Antibody variants against a group 1 truncated hemoglobin

A helix-borne arginine, its positive charge set beside a stretch of hydrophobic side chains, marks this site on the group 1 truncated hemoglobin from Planctomycetia. The binder is an antibody Fv.

Target sequence: MSDDSQVLFDRLGGTAAVAAIVQEMYARVLEDPELAPFFEGVSMERLRTMQFHFLASAFDGPAEYSGADLTRIHAGRGITAVHFAKFCGHFADAMEDYGASKRDVDDALGRLALYKDKITGDANVDG

Starting design: VH: QVQLVQSGAEVKKPGSSVKVSCKASGGSHSNLDLHWVRQAPGQGLEWMGGIVSSEDRIDYNQRFKGRVTITADESTSTAYMELSSLRSEDTAVYYCARFELEDVVLTYSVYWGQGTLVTVSS VL: DIVMTQTPLSLSVTPGQPASISCRSSQSLQLLFGYEGLHWYLQKPGQSPQLLIYFASKRYSGVPDRFSGSGSGTDFTLKISRVEAEDVGVYYCMQDLIYTFTFGQGTKLEIK

Predicted complex (target, then binder):
């Protein structure tokens, strides 16, 4: 019935493909005026490396994501549900450009959606 | 194993320039990513700037107001830091450093040069 | 620019006793998906700085268990559970979240 011989990370093309997808995603993110300000001056090497490490873990790849408290890490940054949706859209576009199937794109986005509340927290406190 | 070897000590007069070199060896990377940090006598560490050649990026500490120029020669694996319009408060040890971050295991490594003493006196 | 503030600037500790050093940043040192851009260095007398703790809490290879880092965002702590004579030197926190790195002022640790 289901073929469990290949995890999502490998179906996306493994380390090289996922790293390239991350690079393409951030190229799109830096051109998005709603998202780019979060990354002004940030070392893109560090950012892509951390993103890759998180995704490799989330997609059952060769990494273990050791920064376990995403809520703590993202608290107070002002990341809204709209920002999260835009990130996911850029990620989907990048995956599609690298030949990912609709099934694999949907699987990836479904896994990322599990982290939405931890990443967005209530950072939009009035006052 | 990465090794960073810097040029020797220099004595300079106020108003002149100094150019310190840093030669990297022993690494497997072709990119020359190096940062410069100085330390005045009895003082703390101060980042001056860095070159990340894999990203075609050079960044400077604004406190130097354009007096610092960082260059690299990848064919010799050597970076250079030139500080112009020297003042007595520029007397310091100047270090080069390399920061490496690996993606799968997320390990962070730092390699420092031996330091170069630059003395600015009239 | 991101300002890094250490306290205390000087410590004098009896061997075998604990020590604690605080570092505060003027901005959060965390990024989306968990980069902790805070690192701790020790500079022993007459030496280049050496890395102790990276990503706020991870010990660098070869660093003894008595060193630990904690904290996140803007408030960070380096602890030494039992100070030894070889721990003498100046401790610095450093941020590399953005391309313009900054160090704290340093904390000089001495043995009594």
């Amino acid at each position: 019935m289901s073929d469990d011989s290949q995890v999502l990370f490998d179906r996306l093309g493994g380390t090289a493909a996922v790293a390239a997808i991350v690079q393409e995603m951030y190229a799109r993110v830096l051109e998005d005026p709603e998202l780019a300000p979060f990354f002004e001056g940030v070392s893109m090497e560090r950012l892509r490396t951390m993103q890759f490490h998180f995704l490799a873990s989330a997609f059952d790849g060769p990494a273990e994501y050791s920064g376990a408290d995403l809520t703590r890490i993202h608290a107070g940054r002002g990341i809204t549900a709209v920002h999260f949706a835009k990130f996911c859209g850029h990620f989907a576009d990048a995956m599609e450009d690298y030949g990912a199937s609709k099934r694999d794109v949907d699987d990836a986005l479904g896994r990322l959606a599990l982290y939405k509340d931890k990443i967005t927290g209530d950072a939009n406190v009035d006052g | 194993q990465v090794q960073l070897v810097q040029s020797g000590a220099e004595v300079k007069k106020p108003g002149s320039s100094v150019k310190v070199s840093c030669k990297a060896s022993g690494g497997s990377h072709s990119n020359l990513d190096l940062h410069w940090v100085r330390q005045a006598p009895g003082q703390g560490l101060e980042w001056m700037g860095g070159i990340v050649s894999s990203e075609d990026r050079i960044d400077y500490n604004q406190r130097f107001k354009g007096r610092v120029t960082i260059t690299a020669d990848e064919s010799t694996s050597t970076a250079y830091m030139e500080l112009s319009s020297l003042r007595s408060e520029d007397t310091a040890v100047y270090y080069c450093a390399r920061f490496e971050l690996e993606d799968v295991v997320l390990t962070y490594s730092v390699y420092w040069g031996q330091g170069t003493l630059v003395t600015v006196s009239s | 620019d991101i300002v890094m503030t250490q306290t205390p600037l000087s410590l004098s500790v009896t061997p075998g006793q604990p020590a604690s050093i605080s570092c505060r940043s003027s901005q959060s040192l965390q990024l989306l998906f968990g980069y902790e851009g805070l690192h701790w260095y020790l500079q022993k007398p007459g030496q280049s700085p050496q890395l102790l703790i990276y990503f706020a809490s991870k010990r660098y290879s070869g660093v003894p268990d008595r060193f630990s880092g904690s904290g996140s965002g803007t408030d960070f702590t380096l602890k030494i559970s039992r100070v030894e004579a070889e721990d003498v030197g100046v401790y610095y926190c450093m941020q590399d979240l953005i391309y313009t790195f900054t160090f704290g002022q340093g904390t000089k640790l001495e043995i009594k």

All structures and effects described here come from computational prediction, and none is measured. Numbering is sequential along each chain. Antibody residues are labelled heavy or light, and all others belong to the target. Each round is compared with the parent, the best design up to that point.

In the starting model, light CDR-L1 lies against hydrophobic target residues including Phe39, Phe54 and Phe87, while light CDR-L3 runs from Gly41 to the arginine, Arg46. Heavy CDR-H3 covers the helix around Thr49 and His53, and heavy CDR-H2 meets Glu45 and Arg48.

1. Changing light glycine 37 to tryptophan, in CDR-L1, gives a better predicted binder. The glycine makes no lasting contact with the target, whereas the tryptophan rests against Arg46 and Met50. Its broad ring probably fills space beside these long side chains. Elsewhere, heavy Ser54 gains a hydrogen bond to Glu45, and heavy Glu55 gains one to Ser43 while losing its salt bridge with Arg48. This variant becomes the parent.

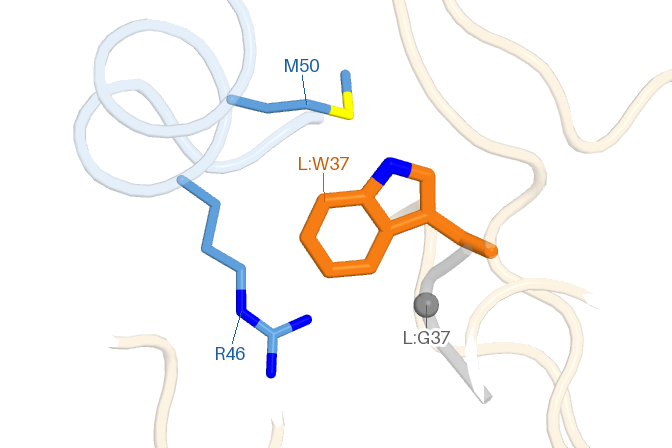
Light glycine 37 to tryptophan beside Arg46 and Met50, with the old residue gray, the new one orange and the target's residues blue. In every panel, a dashed line is a polar contact in that particular model; some don't hold up in repeat predictions, and the text doesn't count them.

2. With heavy aspartate 103 changed to glutamate, in CDR-H3, predicted binding is about the same. The aspartate only grazes Thr49, Phe52 and His53. The longer glutamate keeps the charge, settles against Thr49 and Phe52, and makes a backbone hydrogen bond to His53. The closer fit brings no clear benefit, and the parent stays.

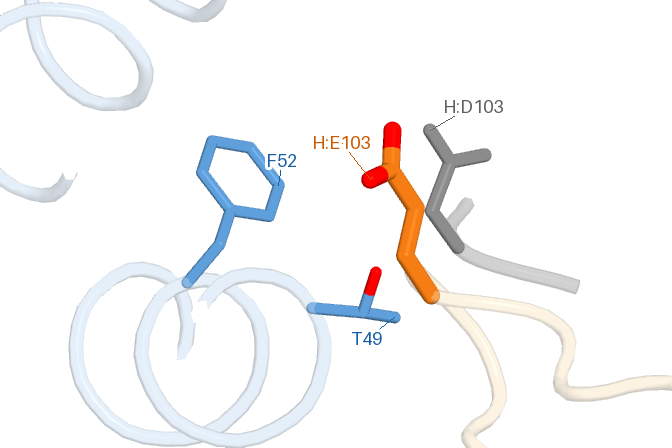
Heavy aspartate 103 to glutamate, with target Thr49 and Phe52.

3. Light leucine 32 to isoleucine, in CDR-L1, yields a comparable predicted binder. Leucine touches Ile79, Phe87 and Ile119, while isoleucine, which branches nearer the backbone, touches Phe39 instead. One hydrophobic arrangement may compensate for the other. The leucine is retained.

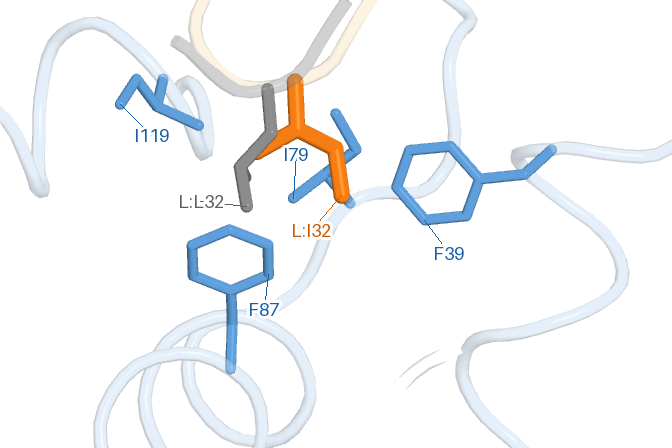
Light leucine 32 to isoleucine among target Phe39, Ile79, Phe87 and Ile119.

4. The substitution of light glutamine 30 to valine, also in CDR-L1, makes neither a better nor a poorer predicted binder. In the parent, the glutamine has no consistent partner. Valine lies against Ile73 and forms a backbone hydrogen bond to Arg77, but glutamine makes those same contacts in the starting model, so they do not appear to need valine. The parent is unchanged.

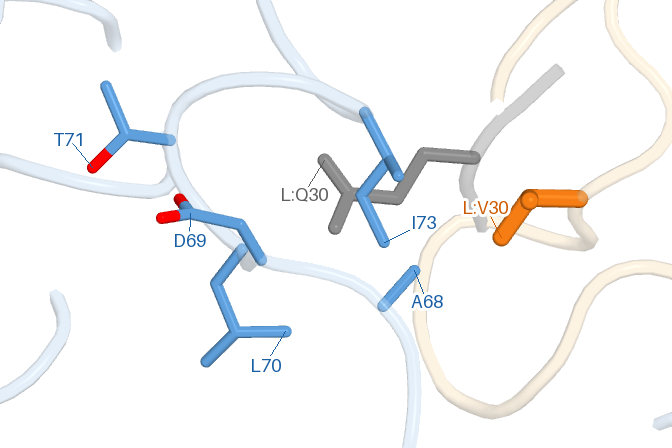
Light glutamine 30 to valine near target Ala68 through Thr71 and Ile73.

5. Together, light leucine 32 to lysine and light tyrosine 35 to valine produce a far poorer predicted binder. In the parent's CDR-L1, the leucine sits among Ile79, Phe87 and Ile119, and the tyrosine meets Met50 and Tyr65. The variant cannot be placed reliably on the target, so its contacts are unknown. A charge in hydrophobic surroundings and the loss of an aromatic ring could each be costly, and this round cannot separate them. Both substitutions are dropped.

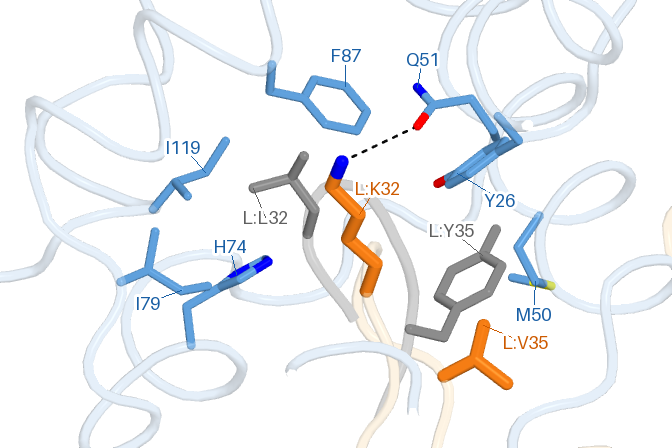
Light leucine 32 to lysine and light tyrosine 35 to valine, with target residues including Met50, Ile79, Phe87 and Ile119.

6. Heavy glutamate 55 to isoleucine, paired with light phenylalanine 33 to glycine, gives a much poorer predicted binder. The CDR-H2 glutamate hydrogen-bonds to Ser43 and the backbone of Met44 and Glu45, despite the latter's like charge. The CDR-L1 phenylalanine nestles among Phe54, Phe84, Phe87, Leu112 and Ile119. No dependable model of the new complex emerges. Isoleucine's side chain cannot make those hydrogen bonds, and glycine would leave the pocket empty, so either or both may be responsible. Neither is kept.

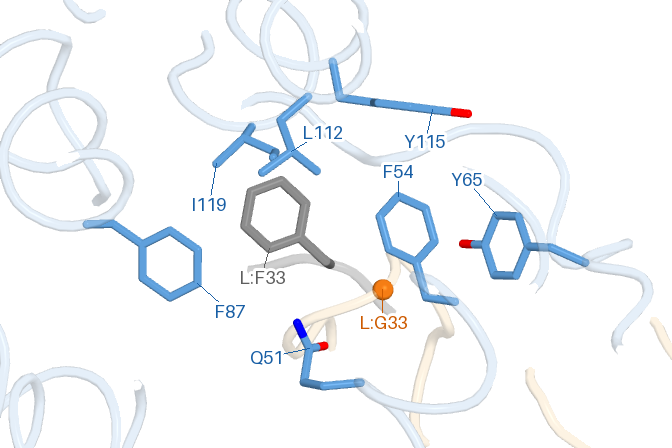
Light phenylalanine 33 to glycine, laid onto the parent's pose, with target residues including Phe54, Phe87, Leu112 and Ile119.

7. Taking light tyrosine 35 to phenylalanine makes the design a poorer predicted binder. Without its hydroxyl, the ring keeps Met50 but exchanges Tyr65 for Thr49 and His53. The hydrogen bonds from heavy Ser54 to Glu45 and from heavy Glu55 to Ser43 also disappear. The hydroxyl may help position the ring, and the tyrosine stays.

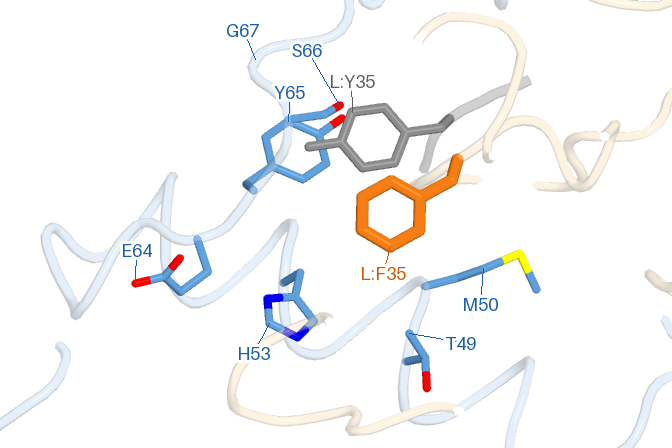
Light tyrosine 35 to phenylalanine, with target Thr49, Met50, His53 and Glu64 through Gly67.

8. Combining heavy aspartate 103 to glutamate with light isoleucine 98 to tyrosine results in a better predicted binder. The glutamate replaces glancing contacts with packing against Phe52 and a backbone hydrogen bond to His53. In CDR-L3, the isoleucine reaches only Gly41, while the tyrosine covers Val42 as well. Since the glutamate alone changes little in round 2, the gain probably comes from the ring's wider coverage of this target loop, although it may depend on the pairing. Both substitutions pass into the new parent.

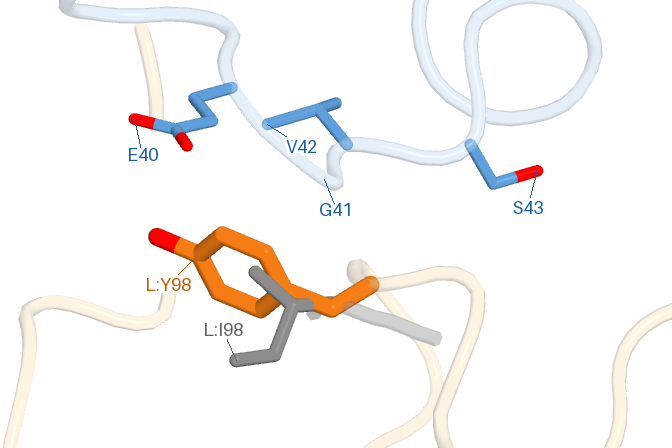
Light isoleucine 98 to tyrosine alongside target Glu40, Gly41, Val42 and Ser43.

9. Light aspartate 96 to tyrosine, in CDR-L3, leaves a far poorer predicted binder. The aspartate forms a salt bridge with Arg46. Tyrosine still touches and hydrogen-bonds to that arginine but carries no charge, which suggests that neutral contacts cannot replace the ion pair. The aspartate remains.

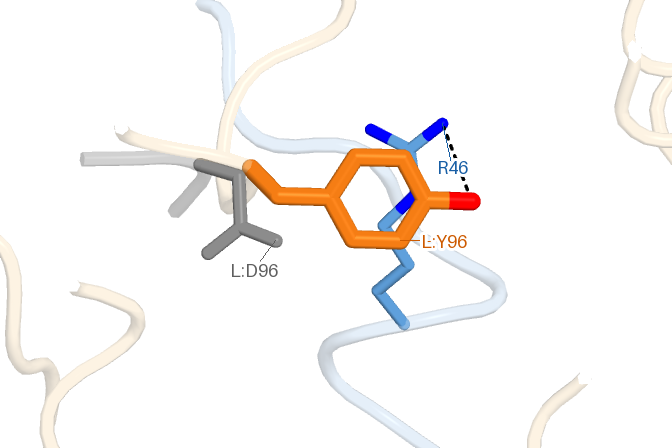
Light aspartate 96 to tyrosine next to target Arg46.

10. The variant with light tyrosine 35 changed to histidine is a poorer predicted binder. In this parent, the tyrosine contacts Met50 and Tyr65 and hydrogen-bonds to Asp69, whereas histidine keeps only Met50. Read with round 7, this suggests that the position benefits from both tyrosine's reach and its polar tip. The parent stands.

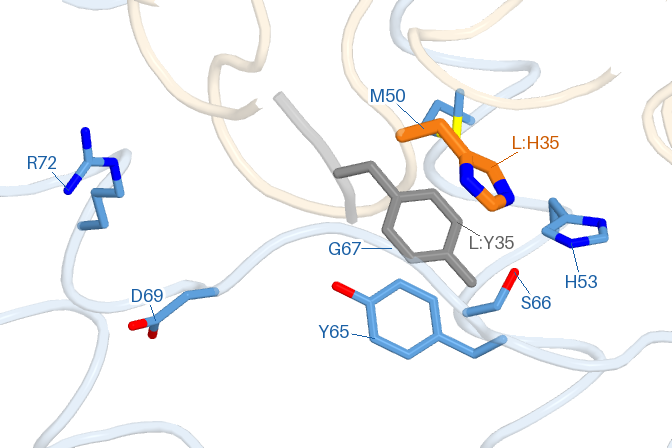
Light tyrosine 35 to histidine, with target residues including Met50, Tyr65 and Asp69.

11. Switching light aspartate 96 to arginine creates a much poorer predicted binder, with no trustworthy placement on the target. The substitution removes the salt bridge to Arg46 and would set one positive charge against another. Repulsion is plausible, though round 9 suggests that losing the acid is already costly. The substitution is discarded.

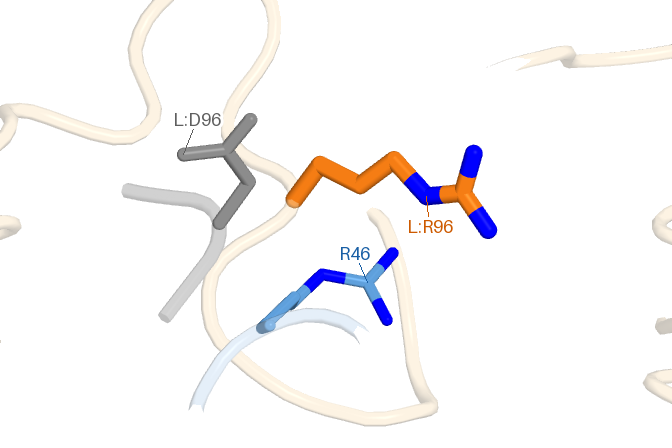
Light aspartate 96 to arginine, shown with target Arg46.

12. When light phenylalanine 33 goes to tyrosine and light tyrosine 99 to phenylalanine, the result is a far poorer predicted binder. The new light Tyr33 hydrogen-bonds to Tyr26 and Gln51 but gives up Phe84, Leu112, Tyr115 and Ile119. In CDR-L3, light Phe99 keeps the contacts from Gly41 to Ser43 but loses the hydrogen bond to the Met44 backbone. The antibody also shifts on the target. Adding a hydroxyl in a hydrophobic pocket and removing one from a polar contact could both contribute, and neither change is carried forward.

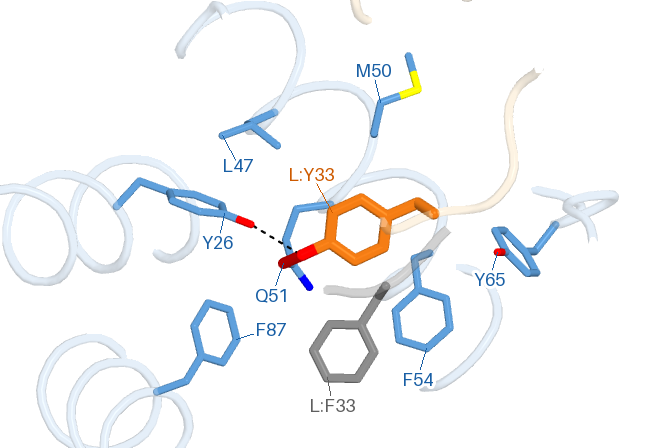
Light phenylalanine 33 to tyrosine, with target residues including Tyr26, Met50, Gln51 and Phe54.

13. Heavy leucine 106 to proline, in CDR-H3, makes a poorer predicted binder. Leucine spans Met50 and His53, while proline reaches only His53, and heavy Glu103 loses contact with Phe52. Proline's shorter reach or its constrained backbone may account for this. The leucine stays.

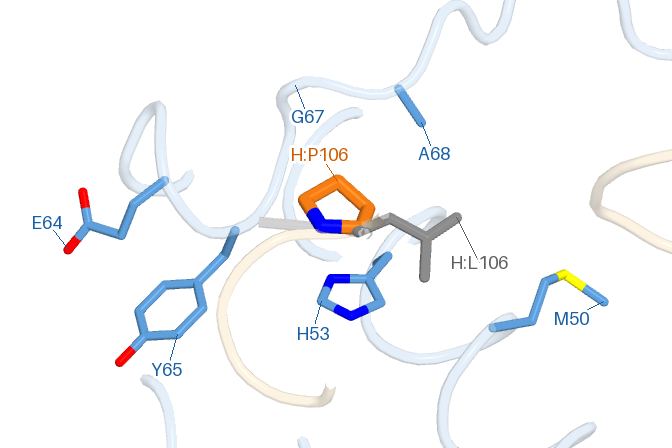
Heavy leucine 106 to proline, with target residues including Met50 and His53.

14. Changing heavy tyrosine 108 to phenylalanine, also in CDR-H3, yields a poorer predicted binder. The tyrosine merely brushes Arg46 and the phenylalanine has no persistent contact, so the local picture explains little. The effect may be indirect, since light Leu32 loses Tyr26, and light Phe33 loses Leu112 and its backbone hydrogen bond to Gln51. The parent is retained.

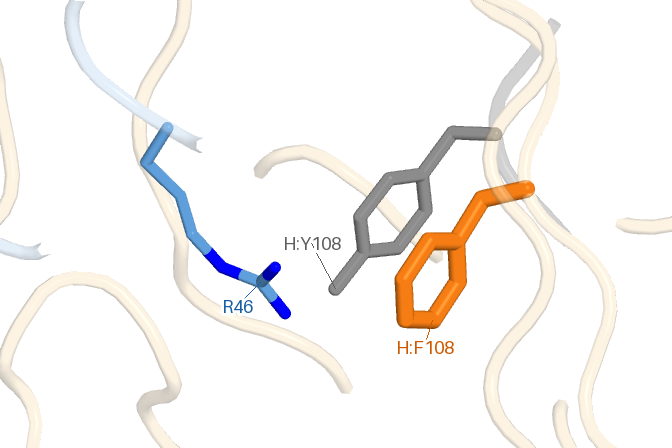
Heavy tyrosine 108 to phenylalanine near target Arg46.

15. With heavy histidine 29 changed to phenylalanine, in CDR-H1, the design is a better predicted binder. Neither residue makes steady contact with the target, although heavy Glu103 now packs against Thr49. The contacts do not explain the gain, which might reflect how the heavy loops are supported. The substitution is kept.

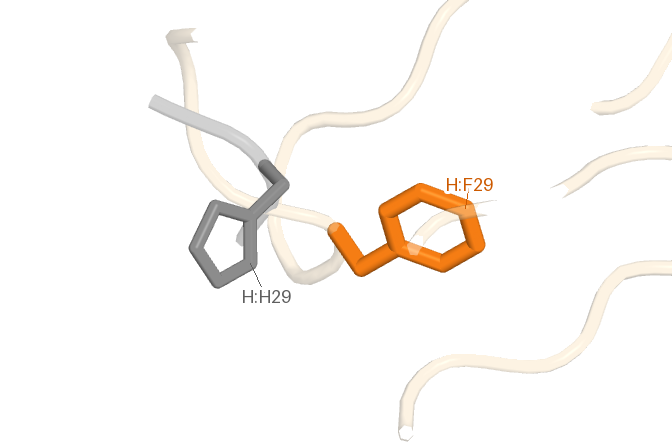
Heavy histidine 29 to phenylalanine, with no target residue close enough to be drawn.

The round 15 variant ranks highest in the series, carrying light Trp37, light Tyr98, heavy Glu103 and heavy Phe29. It is a far better predicted binder than the starting design, and its interface is modelled with moderate confidence.

Final design: VH: QVQLVQSGAEVKKPGSSVKVSCKASGGSFSNLDLHWVRQAPGQGLEWMGGIVSSEDRIDYNQRFKGRVTITADESTSTAYMELSSLRSEDTAVYYCARFELEEVVLTYSVYWGQGTLVTVSS VL: DIVMTQTPLSLSVTPGQPASISCRSSQSLQLLFGYEWLHWYLQKPGQSPQLLIYFASKRYSGVPDRFSGSGSGTDFTLKISRVEAEDVGVYYCMQDLYYTFTFGQGTKLEIK

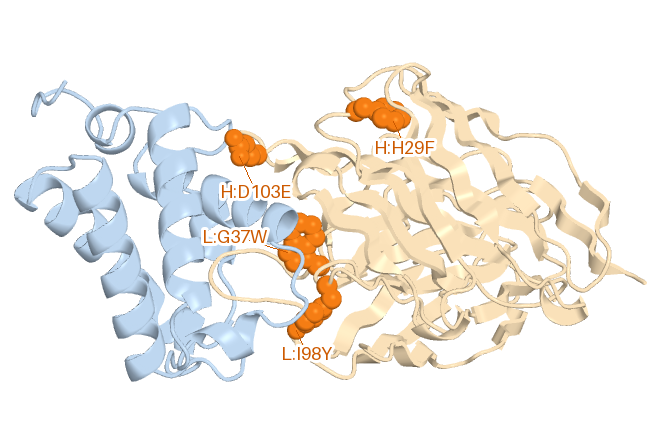
The whole final complex, with the target pale blue, the binder pale orange and the side chains that differ from the start as orange spheres.

Against this target, the predictions favor an acid at light 96 to pair with Arg46, and a broad aromatic ring at light 37 to cover Arg46 and Met50. The hydrophobic region around Phe54, Phe87 and Ile119 appears suited to phenylalanine at light 33 and an aliphatic residue, leucine or isoleucine, at light 32. Tyrosine is preferred at light 35, and tyrosines at light 98 and 99 line the target from Gly41 to Met44, although the evidence at light 33, 98 and 99 comes from paired substitutions. On the heavy chain, the predictions favor leucine at 106, tyrosine at 108 and phenylalanine at 29, with either acid tolerated at 103.

They argue against tyrosine or arginine at light 96, phenylalanine or histidine at light 35, proline at heavy 106 and loss of the hydroxyl at heavy 108. The paired rounds also warrant caution about putting a charge at light 32, removing or hydroxylating the ring at light 33, and stripping the hydrogen-bonding groups from heavy 55 or light 99.